Mutating a nanobody against a Micromonosporaceae anti-sigma factor antagonist

The target is an anti-sigma factor antagonist from Micromonosporaceae, possibly one domain of it.

Target sequence: MTEQPATSLDRDDGTVTVRLHGEVDVLTVDEVRMALAEAIRSRPASVVVDLADLTFIDSTGLGAIVFGFQRAREADIAFALARPPAGIHRLLVLSGVLEVIKLSA

Starting nanobody, numbered sequentially rather than by an antibody scheme: EVQLVESGGGLVQAGGSLRLSCAASGFTFDYYKTYWYRQAPGKQRVVVASISESGSSLYSNSVKGRFTISRDNAKNTVYLQMNSLKPEDTAVYYCARNEFTDEGFTDHWGQGTQVTVSS

Predicted complex (target, then binder):
């Protein structure tokens, strides 16, 4: 059985989607950082971080996402989050992340 | 607020085993992970393993296959079973919890327990 990586990338018509899988914590966050850096380096029109398969994220993981947003903004790349499960969505609201990074429809 | 107390450290010969415990007390929110970190003499503190409230676990490459993190919910205790110990595992081991509260993320740390592995 093949273990699913913590991130995967999908490229479609100027958008790079970075999908997070499972738990993002201090043990896995470097994979998230690398995926976001790769997405931004390709200079797409936009980057979307898809949270549908995310089951947990700690403060280090949120920091990595915010850092990626800042890098995208510096490069004039649109950056949004998508499809947070209910528990993750609540965490994003209460942490203030959605005041800075918009949630895509 | 949660308080964390580590126990189970000691002196052991290379190839031996130890089991560390991290007993949690006090009020705890429902969104958190518990971690074991270690700090070898002269080194930075580094993460070794993590376990979610549901029991899902992750490990650093340096201990994968030798160490097992586990949780006993009835005792509110997290364990680190350390097998096939090597001198390079000598360190102070810390239990830590990253918890999301109504004030945001908060880190809690135990005082640490010494593990010494002799050759």
């Amino acid at each position: 059985m093949t273990e699913q990586p913590a991130t995967s990338l999908d490229r479609d018509d100027g958008t790079v989607t970075v999908r997070l899988h499972g738990e993002v914590d201090v043990l896995t966050v470097d994979e998230v950082r690398m995926a976001l850096a790769e997405a931004i380096r390709s200079r797409p029109a936009s980057v979307v971080v898809d949270l549908a398969d995310l089951t947990f994220i700690d403060s280090t993981g949120l920091g990595a996402i915010v850092f990626g947003f800042q890098r995208a903004r510096e490069a004039d790349i649109a950056f949004a989050l998508a499809r947070p499960p209910a528990g993750i969505h609540r965490l994003l609201v209460l942490s203030g992340v959605l005041e800075v990074i918009k949630l895509s429809a | 607020e949660v308080q964390l107390v580590e126990s189970g450290g000691g002196l052991v010969q290379a190839g031996g085993s130890l089991r560390l415990s991290c007993a949690a007390s006090g009020f705890t929110f429902d969104y958190y992970k518990t971690y074991w970190y270690r700090q070898a003499p002269g080194k930075q503190r580094v993460v070794v393993a993590s376990i979610s409230e549901s029991g899902s676990s992750l490990y650093s490459n340096s201990v994968k296959g030798r160490f097992t993190i586990s949780r006993d919910n009835a005792k509110n205790t997290v364990y680190l079973q350390m097998n096939s110990l090597k001198p390079e595992d000598t360190a102070v081991y810390y239990c830590a919890r990253n918890e999301f509260t109504d004030e945001g993320f908060t880190d809690h740390w135990g005082q640490g327990t010494q593990v010494t592995v002799s050759s």

All structures and binding outcomes here are computational predictions, and none has been measured.

The first design is Y31→W in CDR1, where the binder's tyrosine rests against target F56 and L91 and hydrogen bonds to the backbone of target I57. It ranks far worse than the start, which remains the current lead. No reliable binding pose emerges. Possibly the bulkier indole cannot offer a hydrogen bond where the tyrosine hydroxyl does.

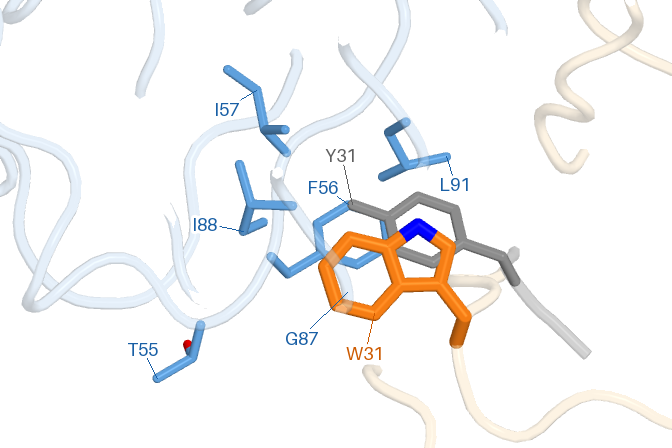
Y31→W near target F56, I57 and L91, with the old side chain gray, the new one orange and target residues blue. The close-ups each come from a single predicted structure, whose polar contacts are dashed; the text follows the consensus of the predictions, so the two can differ.

S52→G removes a CDR2 hydroxyl that hydrogen bonds to target E23. The design is predicted to bind more tightly and becomes the current lead. Glycine makes no lasting target contact, so contacts do not explain the gain, though its backbone freedom may help the loop settle.

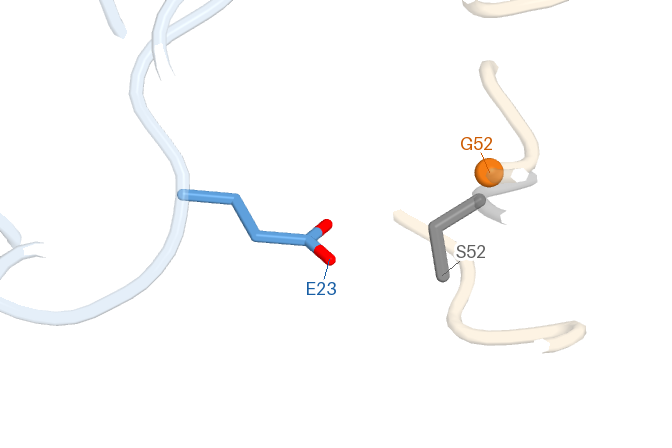
S52→G beside target E23.

Next is S56→I + N98→E. Binder S56 in CDR2 hydrogen bonds to target E23, and binder N98 in CDR3 to the backbone and side chain of target S59. The pair ranks better and is carried forward with G52. The isoleucine now lies against target E23, while the glutamate keeps the bonds to target S59 despite the nearby negative charge of target D58. Added packing or better hydrogen bonding could be responsible, but neither mutation can be credited alone.

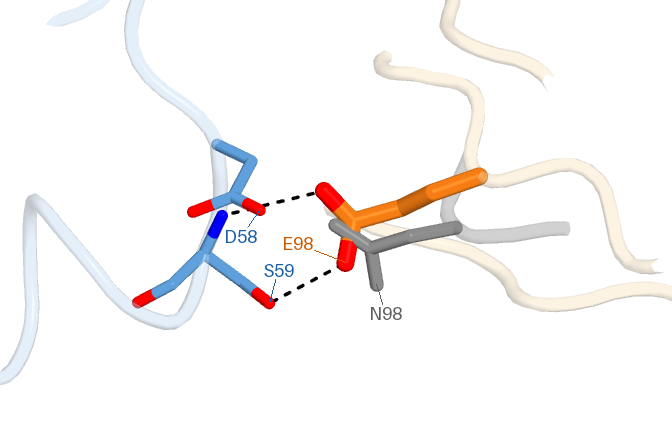
N98→E beside target D58 and S59.

K33→H replaces a CDR1 lysine that forms salt bridges with target E23 and D25 and touches target F56. This is a far poorer predicted binder, with no dependable pose. Histidine is shorter and mostly neutral, so it probably cannot pair with those carboxylates.

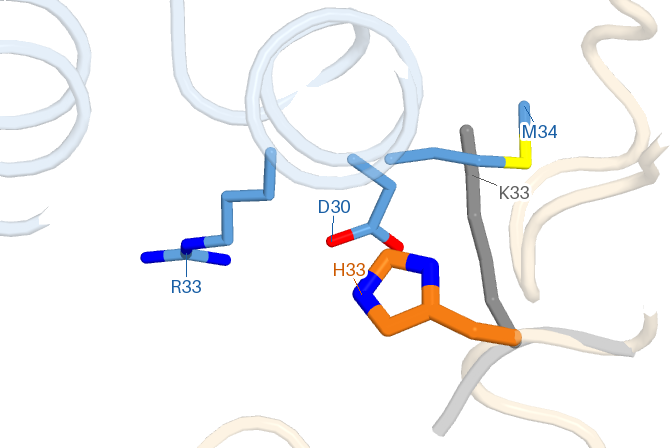
K33→H near target D30, R33 and M34, with the old binder overlaid on the new pose.

In CDR2, L58→F changes a leucine that sits against target L27 and T28. Predicted binding is much weaker than for the current lead. The nanobody's placement becomes uncertain, perhaps because a rigid ring does not fit where the leucine does.

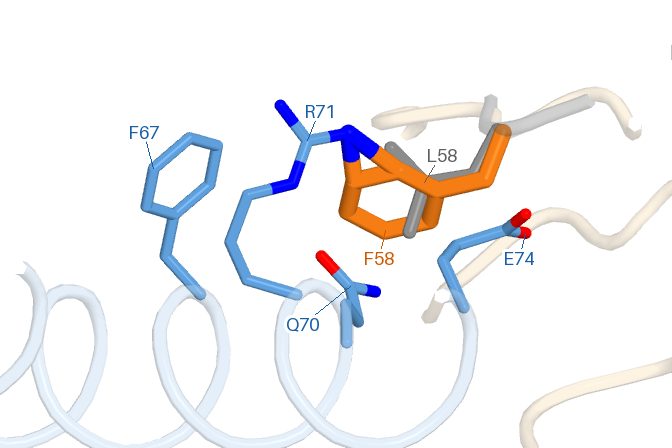
L58→F near target F67, Q70, R71 and E74, with the old binder overlaid on the new pose.

K33→V puts a small hydrophobic side chain in place of the lysine that bridges target E23 and D25. It ranks far worse and yields no trustworthy pose. As with histidine, the likely problem is losing both reach and positive charge beside an acidic patch.

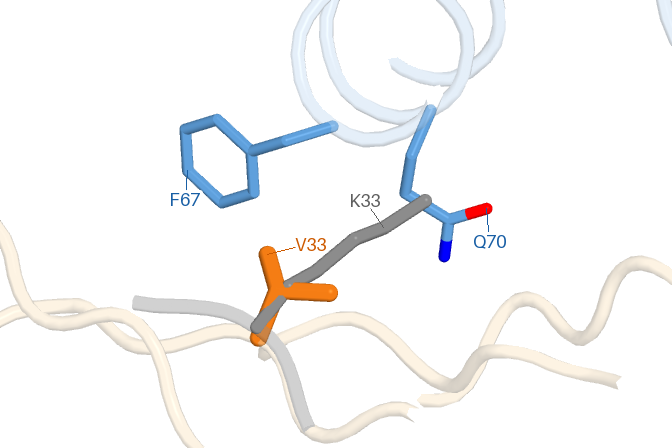
K33→V near target F67 and Q70, with the old binder overlaid on the new pose.

F29→Y adds a hydroxyl to a CDR1 ring that has no persistent contact with the target. The result is a better predicted binder, so Y29 joins G52, I56 and E98 in the current lead. The tyrosine makes no persistent contact either, leaving the gain unexplained, although an indirect effect on loop shape is possible.

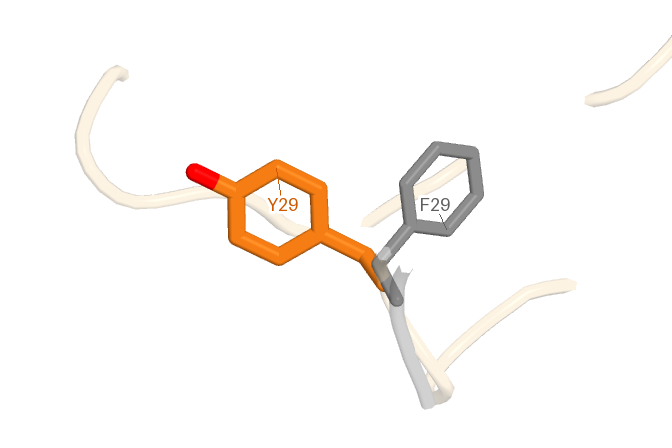
F29→Y, with no target residue close enough to draw.

In CDR3, F105→S removes a ring that lies against target D58, S59 and L91. This design is predicted to bind much more weakly. The serine only grazes target S59, and binder F100 leaves target L94 and S95 for target D58, S59 and L62. F100 seems to fill the vacated space at the expense of its own contacts.

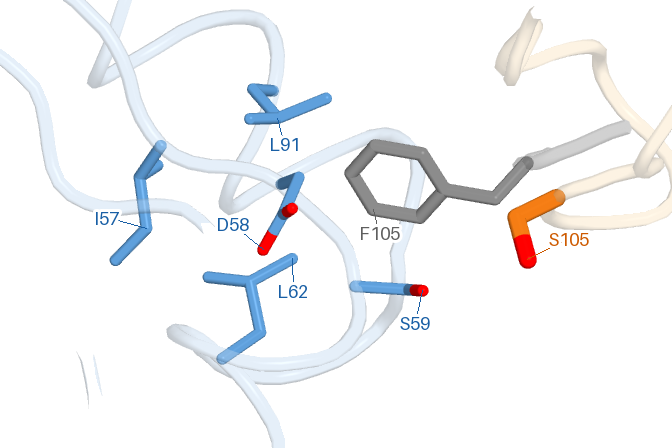
F105→S near target D58, S59, L62 and L91.

F100→L changes the other CDR3 phenylalanine, which covers L91, L94 and S95 on a target helix. The ranking is essentially unchanged, and the current lead keeps F100. Leucine holds on to target L91 and L94 but not S95, suggesting that hydrophobic cover matters more here than an aromatic ring.

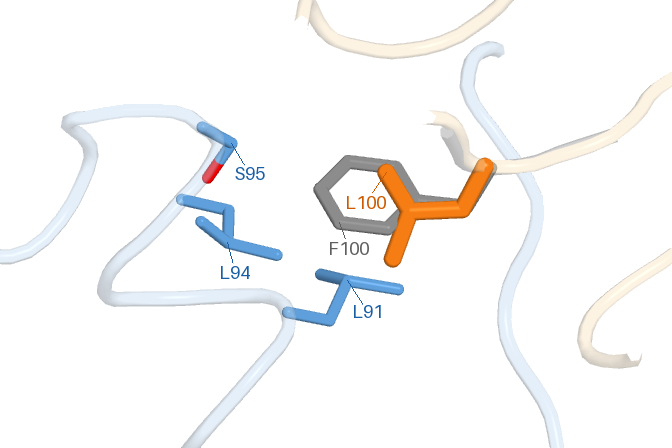
F100→L beside target L91, L94 and S95.

K33→R + I56→S swaps the lysine bridging target E23 and D25 for another cation and reverts the isoleucine that touches target E23. Together they rank worse. Arginine still touches target E23, D25 and F56 but forms a salt bridge only with D25. Binder S56 regains its hydrogen bond to target E23, binder S54 loses its own, and binder F105 picks up target L62. Poorer pairing with target E23 may be the cause, but the two mutations' effects cannot be separated.

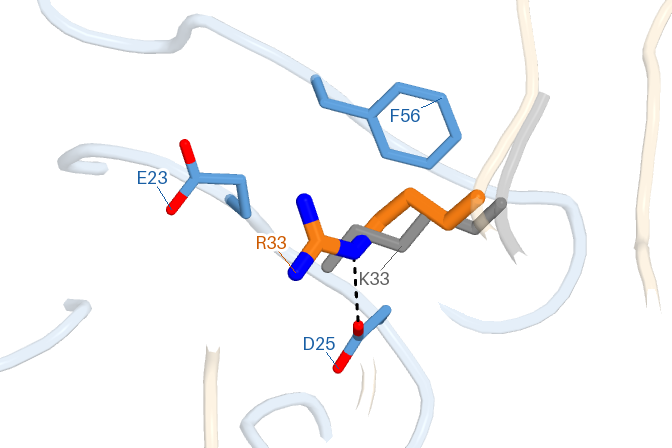
K33→R beside target E23, D25 and F56.

S50→R replaces a small CDR2 residue that hydrogen bonds to target D25. Predicted binding is much weaker, and no convincing pose is found. A positive charge should complement aspartate, but there is probably too little room for arginine.

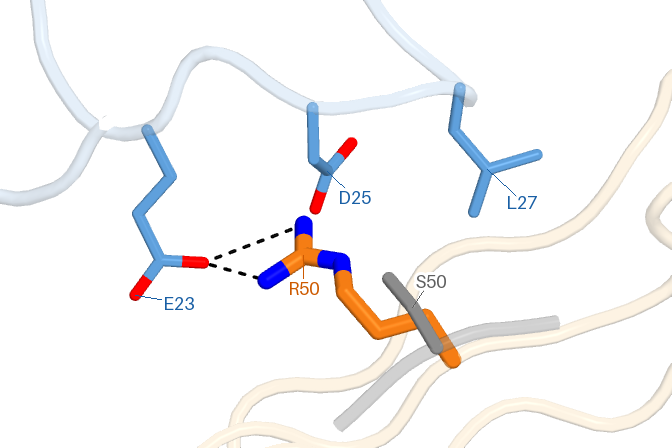
S50→R near target E23, D25 and L27.

S50→N exchanges the same hydroxyl, the partner of target D25, for an amide. It ranks far worse than the current lead. Asparagine keeps the hydrogen bond, but binder S54 loses its bond to target E23. That is a small contact change for so large a drop, and it may mean that even modest bulk disturbs CDR2.

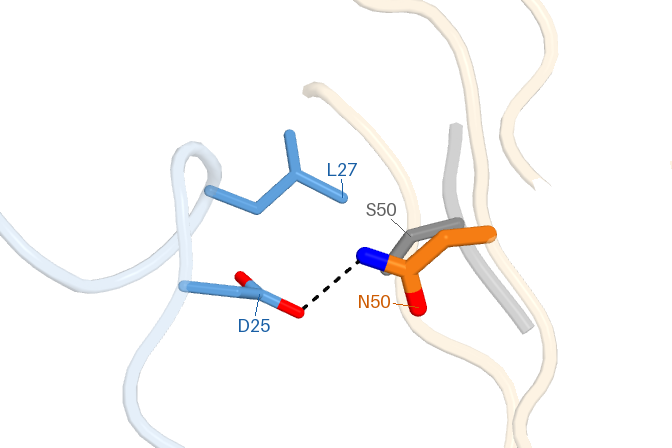
S50→N beside target D25 and L27.

Y31→I puts a branched aliphatic residue where tyrosine touches target F56 and L91 and bonds to the target I57 backbone. The design is a far poorer predicted binder. Isoleucine retains only target F56, while binder F105 gains target L62. Hydrophobicity apparently cannot replace the tyrosine's reach and hydroxyl.

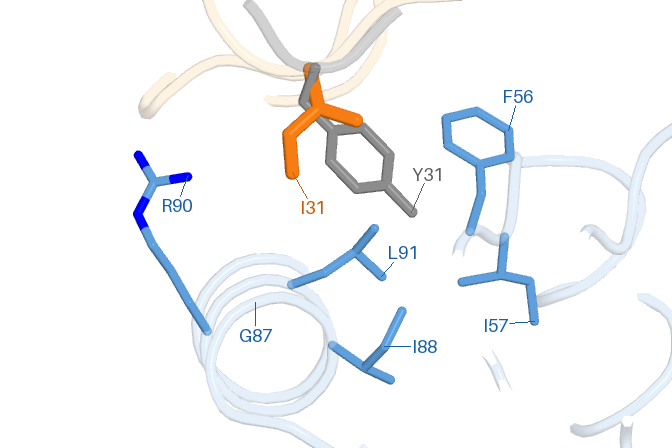
Y31→I near target F56, I57, I88 and L91.

Y31→N offers a short polar side chain in place of the ring spanning target F56, I57 and L91. It is predicted to bind much more weakly. Asparagine hardly reaches target F56, and binder F105 again gains target L62. An amide can hydrogen bond, but this one is probably too short to reach the target backbone.

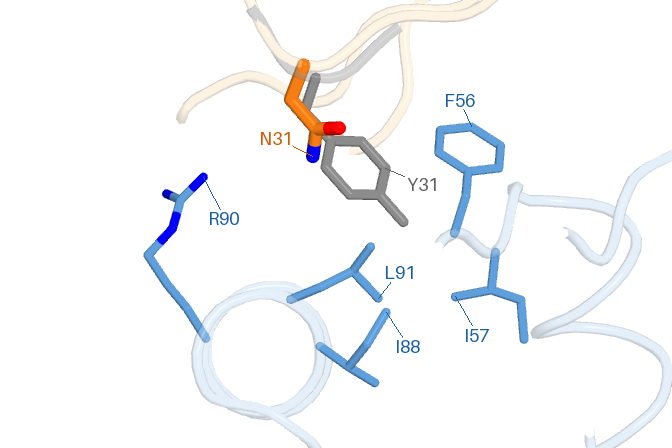
Y31→N near target F56, I57, R90 and L91.

Y31→R brings a long, charged side chain to the same tyrosine site. This ranks far worse too. Arginine lies against target F56 but misses target L91 and the I57 backbone. Binder F105 gains target L62, and binder F100 loses target S95. Taken together, the four replacements suggest that this site needs both the ring and its precisely placed hydroxyl.

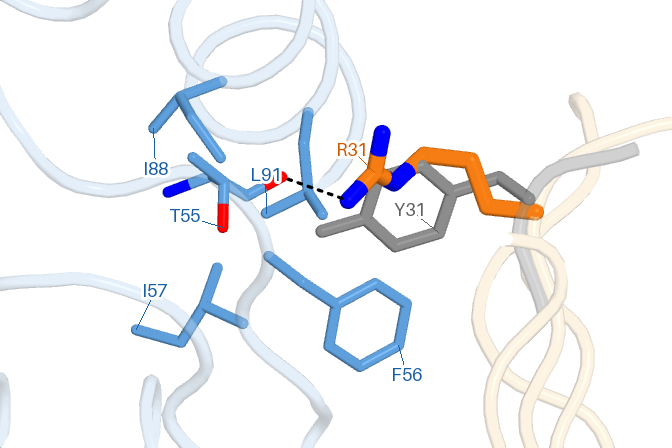
Y31→R near target T55, F56, I57 and L91.

S50→M trades the serine bonded to target D25 for a flexible, nonpolar residue. The outcome is a far poorer predicted binder whose position on the target is uncertain. Methionine lacks the hydroxyl and, like arginine and asparagine, is larger than serine, which points to a cramped site.

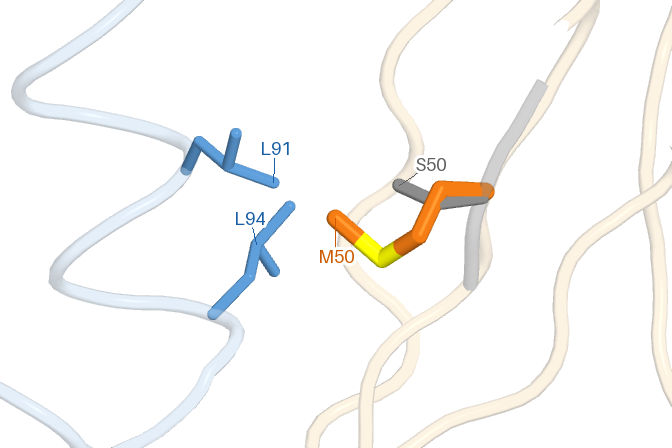
S50→M near target L91 and L94, with the old binder overlaid on the new pose.

L58→W places an indole where leucine meets target L27 and T28. It ranks far worse, with no reliable pose. As with phenylalanine, a large aromatic group probably fits poorly against this target loop.

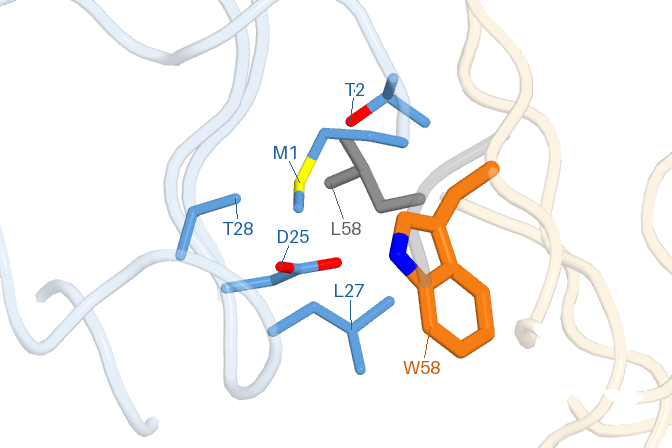
L58→W near target M1, T2, D25, L27 and T28.

The best design overall is the current lead, F29→Y + S52→G + S56→I + N98→E. It ranks far better than the start, and its interface is predicted with confidence.

Final sequence: EVQLVESGGGLVQAGGSLRLSCAASGFTYDYYKTYWYRQAPGKQRVVVASIGESGISLYSNSVKGRFTISRDNAKNTVYLQMNSLKPEDTAVYYCAREEFTDEGFTDHWGQGTQVTVSS

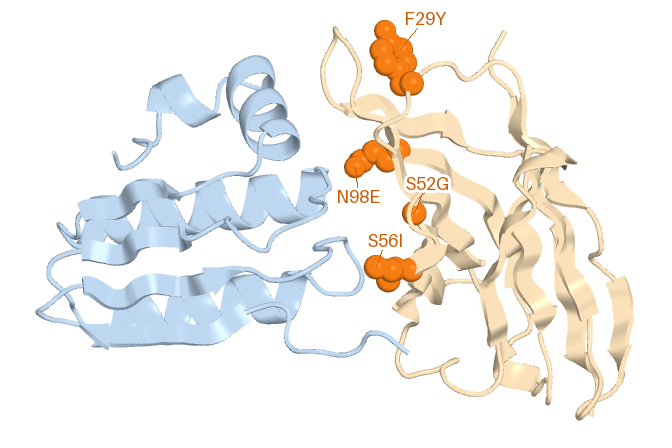
The final complex, with the target pale blue, the binder pale orange and side chains that differ from the start as orange spheres.

At the target's acidic E23 and D25, the predictions favor a lysine at binder position 33 that reaches both, with a small serine at 50. Around target F56, S59 and L91, they favor tyrosine at binder position 31 for its packing and backbone hydrogen bond, phenylalanine at 105, and either phenylalanine or leucine at 100. Binder L58 suits target L27 and T28. Binder Y35 and V47 also touch that loop, but neither is varied.

The predictions also favor binder Y29 and G52, neither of which holds a target contact, and I56 with E98 as a pair. They argue against replacing binder Y31, removing the charge at 33, enlarging 50, putting aromatic rings at 58 or shrinking 105 to serine.